A minibinder at a strand edge of a bacterial deaminase

The surface covered by this binder consisted of an exposed β-strand, a helix and loops beside it, and the target's amino terminus. It belonged to a CMP/dCMP-type deaminase domain-containing protein from Lysinibacillus mangiferihumi. All structures and effects on binding described here were computed, not measured.

Target sequence: MNPRVDQHIIDKVAEARGQLSNKYKEKGNFAYAEVNISGIDKKDFYAHSGIHDASKKIPGAEEFSFKTDNPIFQATEAPNKAGQSFLRDVDTEYKILNDLADKIGTNYEVKGSIRLFTEKDTCDSCNLIIKQFDEKYPNITIEVIHNNDNSILPK

Starting sequence of the 66-residue minibinder: QRRRPSVLYAVLDEDGRIRLRLAPLREAEEDYRRYRGRVYEISERDFRRESFRELLELAREYFRRQ

In the starting model, the binder's second strand paired with the target strand, L20 and L22 forming backbone hydrogen bonds with target V144 and I142. Binder D13, D15 and R17 met the amino terminus, while the second and third helices and their connecting loop lay against target D121, N127, K131 and H146. Each set of edits was applied to the working design, the best found up to that point.

R21M+R48D brought a large predicted impairment. R21, on the pairing strand, had rested against target E143, and R48, in the second helix, had sat near the like charge of target K131. An aspartate might have been expected to suit that lysine, but the complex could no longer be modelled reliably, so neither edit could be singled out. The starting sequence remained the working design.

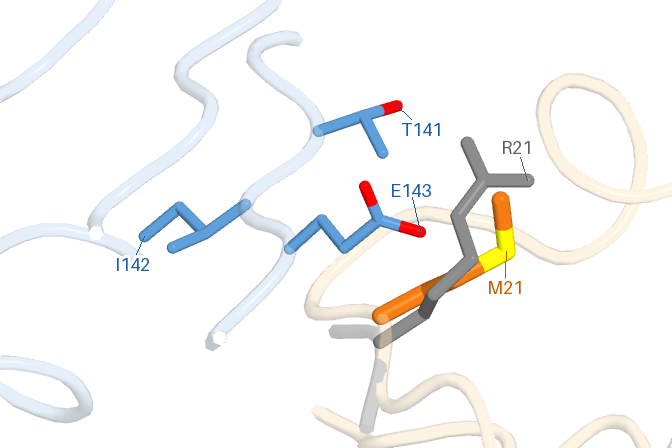
R21M overlaid on the earlier pose, with the old side chain in gray, the new in orange, and target T141, I142 and E143 in blue. Dashes in these pictures mark polar contacts in a single prediction; the text follows the consensus of the predictions, so the two can differ.

When L20P+R21K was made, predicted binding fell steeply, and the pair was discarded. No dependable placement of the binder emerged. Lysine preserved the positive charge beside target E143, but proline lacks an amide hydrogen and fits poorly in a β-strand. Disruption of the backbone pairing between L20 and target V144 was therefore a likely cause.

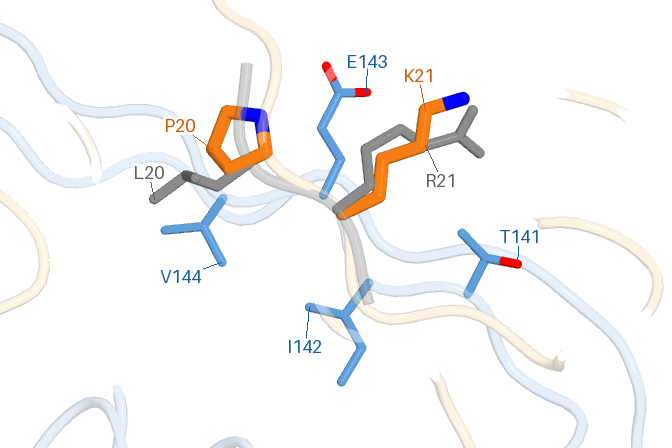
L20P+R21K beside target residues T141 to V144.

With R19V+R21E applied, the modelled association weakened greatly, leaving no trustworthy pose, and the edits were dropped. R19, also on the pairing strand, had formed salt bridges with target D6 and E143. Valine could form neither, and glutamate at position 21 would have put an acid beside target E143, so both edits plausibly spoiled the match of charges.

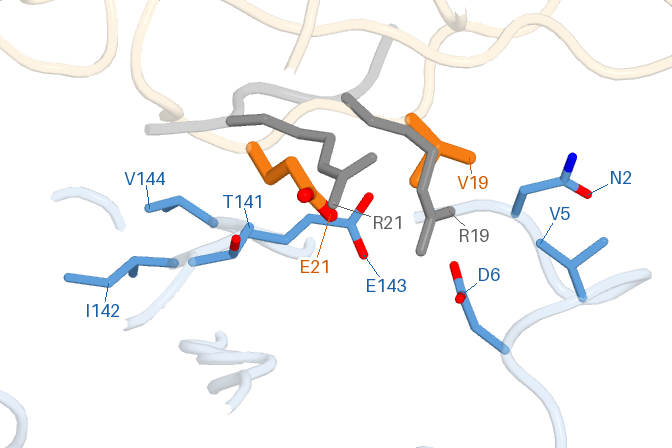
R19V+R21E overlaid on the earlier pose, near target D6 and E143.

With D15T+R19Q, computed binding weakened sharply, and the working design stood. Loop residue D15 had made a hydrogen bond to target N2 and a salt bridge to target R4. Both replacements were polar but uncharged, unable to reproduce the ion pairs of D15 and R19. That may explain the result, although the variant's position was too uncertain to inspect.

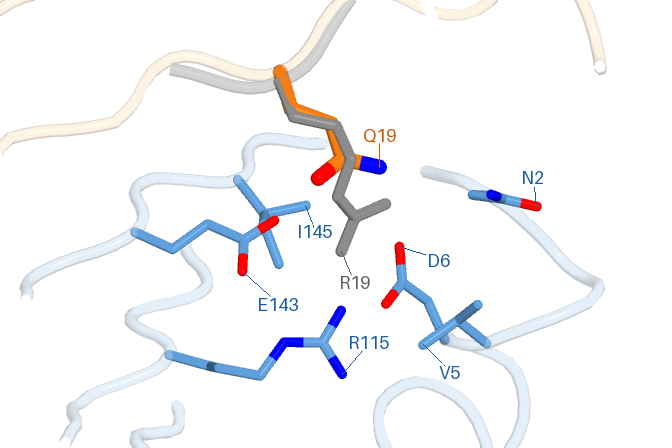
R19Q with target D6, R115, E143 and I145.

The P5R+L56S variant was predicted to engage the target more strongly and became the working design. Loop position 5 made no lasting contact before or after. In the third helix, L56 had leaned on target H146, which the smaller serine only grazed. Elsewhere, binder E14 gained a salt bridge to target R4, and R19 lost its contact with target I145. The new bridge may have helped, but contacts at the edited positions did not explain the gain.

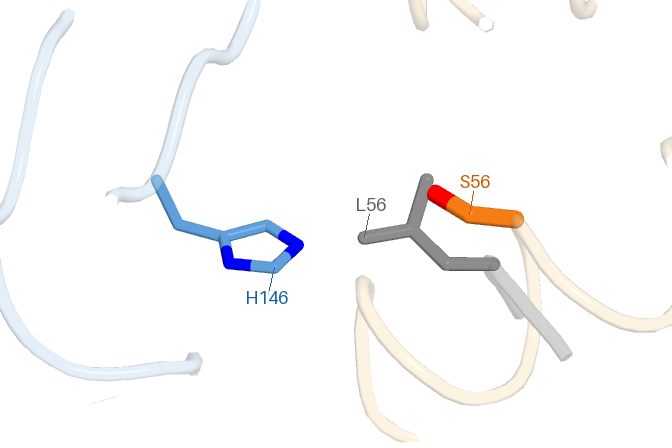
L56S beside target H146.

R19V+E44L gave a large computed impairment and was rejected. V19 still touched target E143, but the salt bridges to it and to target D6 were gone. In the second helix, L44 lay against target K131 where glutamate had paired with its charge. Binder R17 picked up a bridge to target D6 while nearing the like charge of target R115, and binder residues 13 to 15 lost contacts with the amino terminus. Nonpolar contact apparently could not replace the lost polar network.

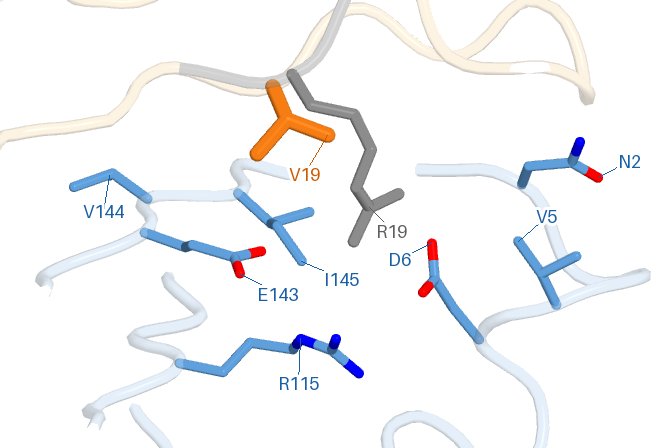
R19V among target D6, R115 and E143.

Making R4W+S51Y sent predicted binding far down, and neither edit was kept. Binder R4 had bridged to target E109 and rested on target P138, whereas tryptophan found no stable partner. S51, in the loop between helices, had hydrogen-bonded to target D121, whereas tyrosine merely brushed target C123 and D124. Binder R17 also lost its hydrogen bond to target M1. Either bulky ring could have been responsible, since each displaced a polar interaction and supplied little in return.

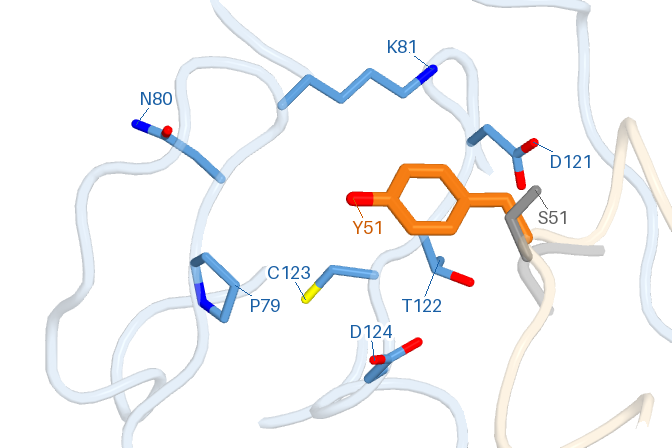
S51Y near target D121, C123 and D124.

When R21I+A23T was applied, the modelled interaction weakened, so the working design was unchanged. Isoleucine stayed against target E143 but gave up the salt bridge that R21 made in the working design. Further along the strand, threonine kept alanine's contact with target T141 and added a hydrogen bond. Either the lost charge outweighed that bond, or the larger residue at position 23 carried its own cost.

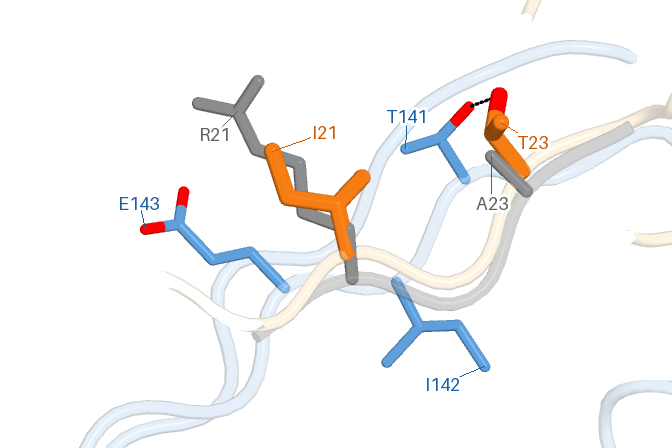
R21I+A23T along target T141, I142 and E143.

With R4Y+S6K, predicted binding weakened greatly, and the pair was set aside. Tyrosine lost the contacts of binder R4 with target E109 and P138. On the first strand, K6 exchanged serine's hydrogen bond to target D134 for a salt bridge and reached the backbone of target P138 and I140. However, the binder shifted, and D13 and D15 lost their hydrogen bonds to target N2. The long lysine may have gained local contacts at the expense of the overall fit.

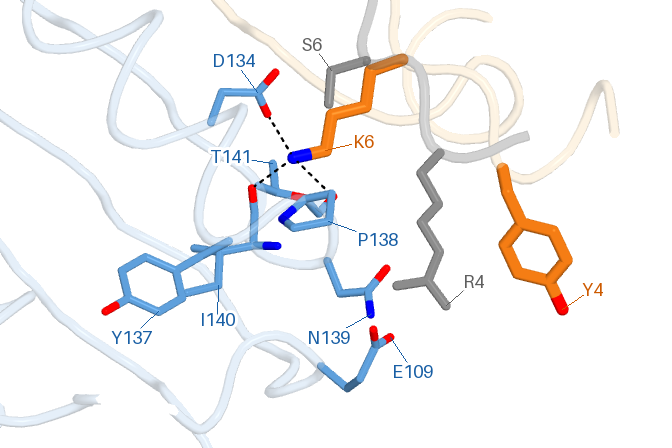
R4Y+S6K with target E109, D134, P138 and I140.

The R19F+A23Q variant engaged the target far less strongly in the prediction and was abandoned. It had no reliable binding pose. Phenylalanine could not reproduce the salt bridges to target D6 and E143, and glutamine added bulk where alanine had met target T141. Together with the earlier replacements of R19, this suggested that size or polarity could not substitute for its charge.

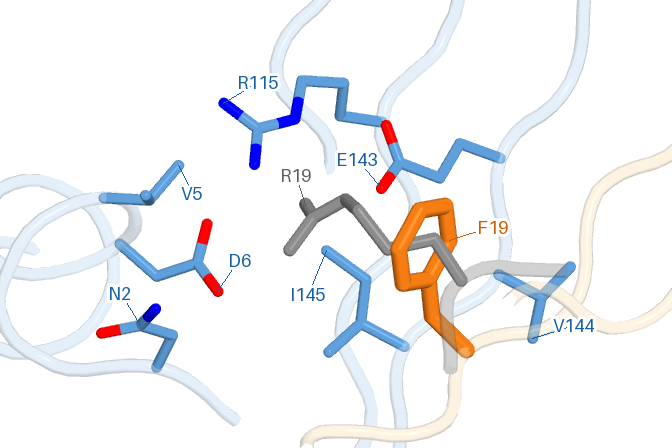
R19F near target D6, R115 and E143.

R21W+E27A was a predicted impairment and was not carried forward. Tryptophan spread over target I142 and E143 but forfeited the salt bridge. In the first helix, alanine could not make the hydrogen bond that E27 had formed with target T141. Binder R19 and P24 also lost close contact with target E143 and N139, respectively. The broad ring seemed insufficient compensation for these losses.

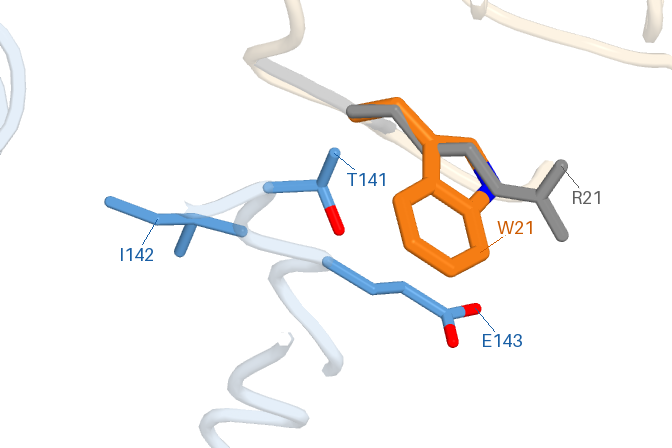
R21W beside target T141, I142 and E143.

Once R17Y+F52V was made, predicted binding rose, and this became the working design. On the pairing strand, tyrosine gave up a hydrogen bond to the backbone of target M1 and lay across target M1, N2 and P3, a plausible seat because aromatic rings pack well against proline. In the third helix, V52 retained the backbone hydrogen bonds to target D121 and T122 and the contact with target V144, but touched target H146 instead of N127 and I130. Either edit, or both, could have supplied the gain.

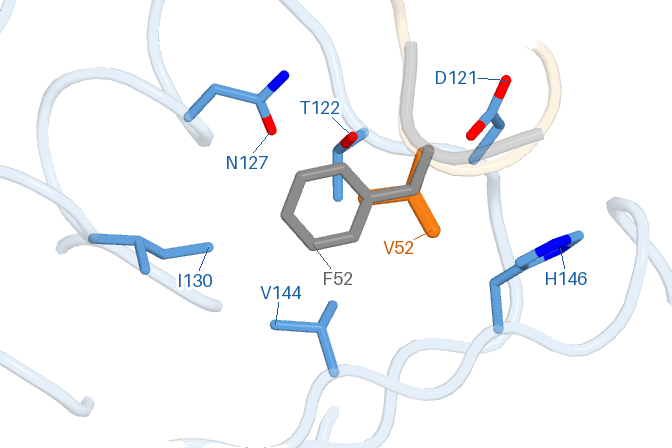
F52V among target T122, N127, I130, V144 and H146.

When S6H+Y17H was applied, modelled binding persisted about unchanged, and the working design was retained. H6 traded the hydrogen bond to target D134 for one to the backbone of target P138, resting against both residues. H17 covered less of the amino terminus than tyrosine but restored the hydrogen bond to target M1. Binder L22 gained contacts with target I130 and I142. The gains and losses may have cancelled.

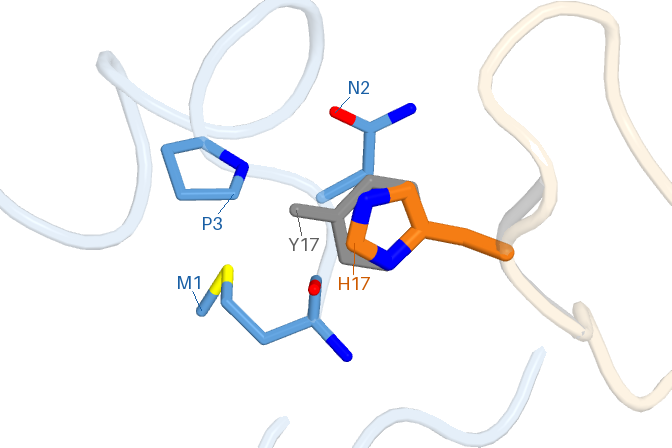
Y17H beside target M1, N2 and P3.

With L22I+E50L, computed binding improved, and both edits entered the working design. I22 kept the backbone pairing with target I142 and the contact with target D134, and loop residue L50 kept the backbone hydrogen bond to target N127. These unchanged contacts left the gain unexplained. The preference of β-branched residues for strands, or the removal of an acid near an acidic stretch of the target, might have contributed.

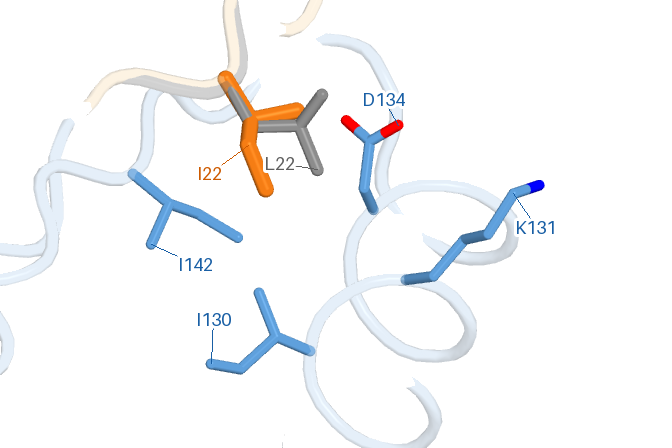
L22I with target I130, K131, D134 and I142.

The I18V+R48E variant was predicted to engage the target about as strongly as the working design, which stayed in place. Strand position 18 had no persistent target contact in either form. R48 had only skimmed target D124 and L128, whereas E48 settled against target L128 and formed a salt bridge with target K131. An exposed ion pair may do little more than repay the cost of displacing water.

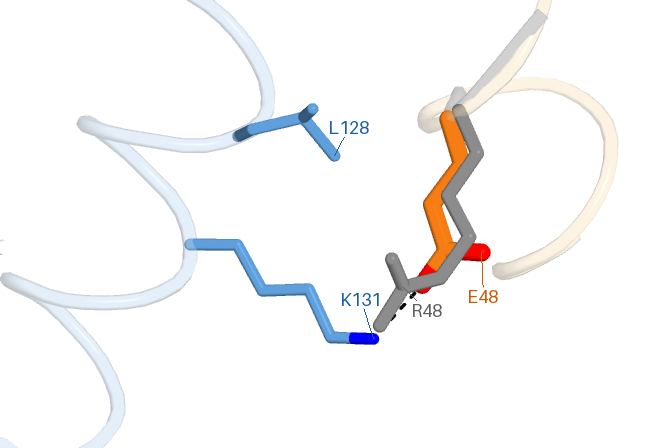
R48E beside target L128 and K131.

A23Q+V52I produced a computed impairment and was discarded. Q23 still met target T141, I52 kept valine's backbone hydrogen bonds and its contacts with target T122, V144 and H146, and binder F47 gained contact with target K131. Nothing in these contacts accounted for the loss. Every enlargement of A23 had accompanied a decline, however, hinting at limited room there.

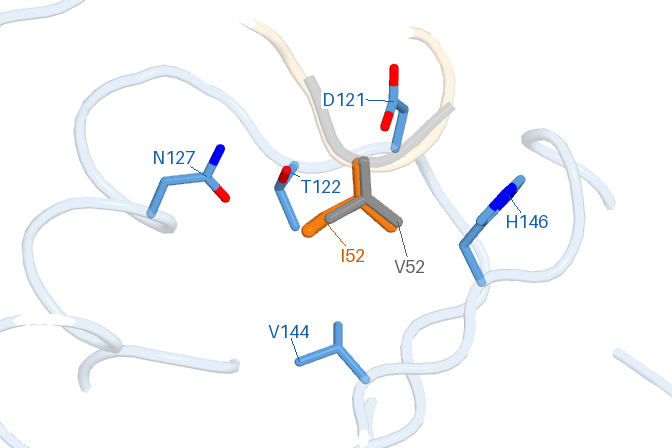
V52I among target D121, T122, V144 and H146.

When R3P+E44D was made, predicted binding stayed put, as did the working design. Binder loop position 3 had no sustained contact as either arginine or proline. The shorter aspartate at position 44 kept the salt bridge with target K131 but no longer lay along that side chain, suggesting that this packing mattered little.

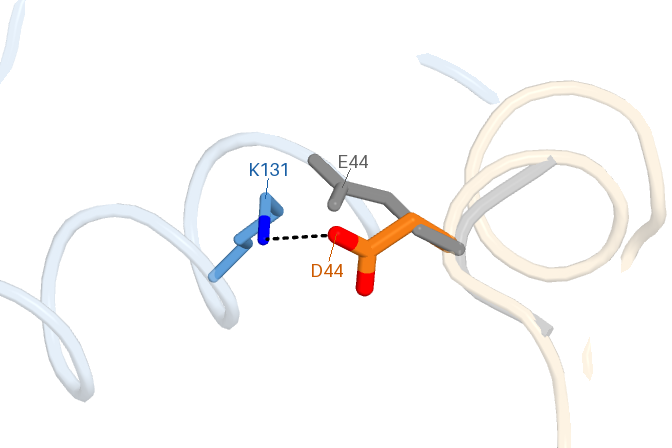
E44D beside target K131.

Under R4N+E44T, the modelled affinity was essentially unaltered, and the edits were not adopted. By this stage binder R4 only brushed target P138 and N139, and asparagine did likewise. Threonine lost the salt bridge with target K131, and binder R53 lost one with target D121. Both bridges thus appeared dispensable here, which pointed to R19V as the likelier cause of the earlier R19V+E44L result.

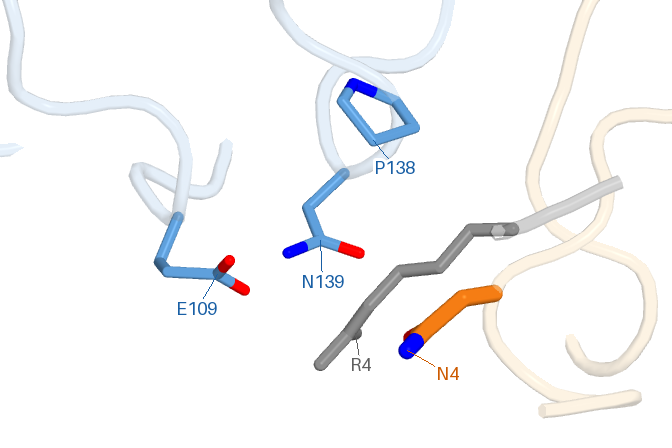
R4N near target E109, P138 and N139.

With R4H+R53Q, predicted binding held steady, and the working design was kept. H4 came to rest on target P138. In the third helix, Q53 lost the salt bridge to target D121 but preserved the backbone hydrogen bond to it, along with packing against target D121 and H146. The charge at position 53 therefore seemed to contribute little.

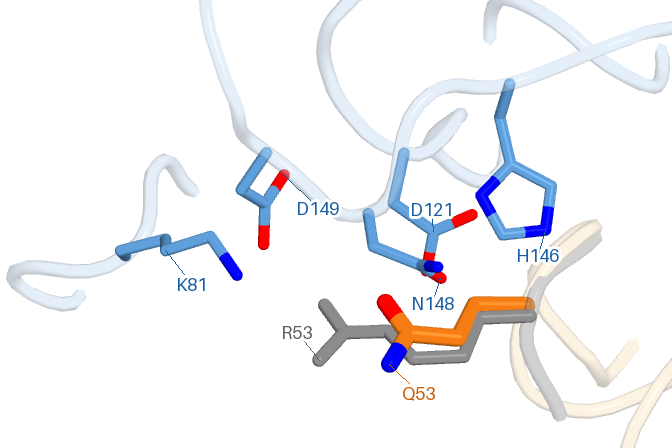
R53Q with target D121, H146 and D149.

The best design overall carried P5R+R17Y+L22I+E50L+F52V+L56S. Its interface was modelled with confidence, and its predicted binding was far better than that of the starting design.

Final sequence: QRRRRSVLYAVLDEDGYIRLRIAPLREAEEDYRRYRGRVYEISERDFRRLSVRELSELAREYFRRQ

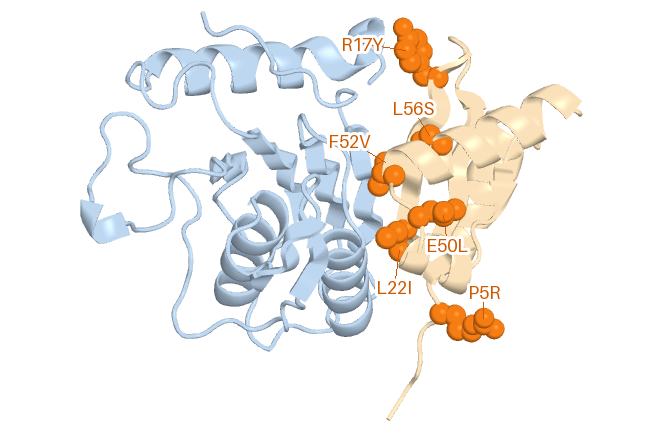
The final complex, with the target in pale blue, the binder in pale orange and side chains that differ from the start as orange spheres.

The predictions favored a binder whose backbone at positions 20 and 22 paired with target V144 and I142, flanked by arginines at 19 and 21 for the acidic patch of target D6 and E143, and by a small alanine at 23 against target T141. At the amino terminus they favored acidic D13 and D15 with an aromatic ring at 17. On the other flank, the preferred arrangement was serine at 51 and a compact valine at 52, with backbone hydrogen bonds from this region to target D121, T122 and N127. Isoleucine at 22 with leucine at 50, and arginine at 5 with serine at 56, also accompanied gains.

Because edits came in pairs, these individual preferences remained inferences. Salt bridges from binder positions 44, 48 and 53 appeared optional. The changes to avoid, by these predictions, were proline in the pairing strand, replacement of R19 or R21, enlargement of A23, and large aromatics at binder position 4 combined with tyrosine at 51 or lysine at 6.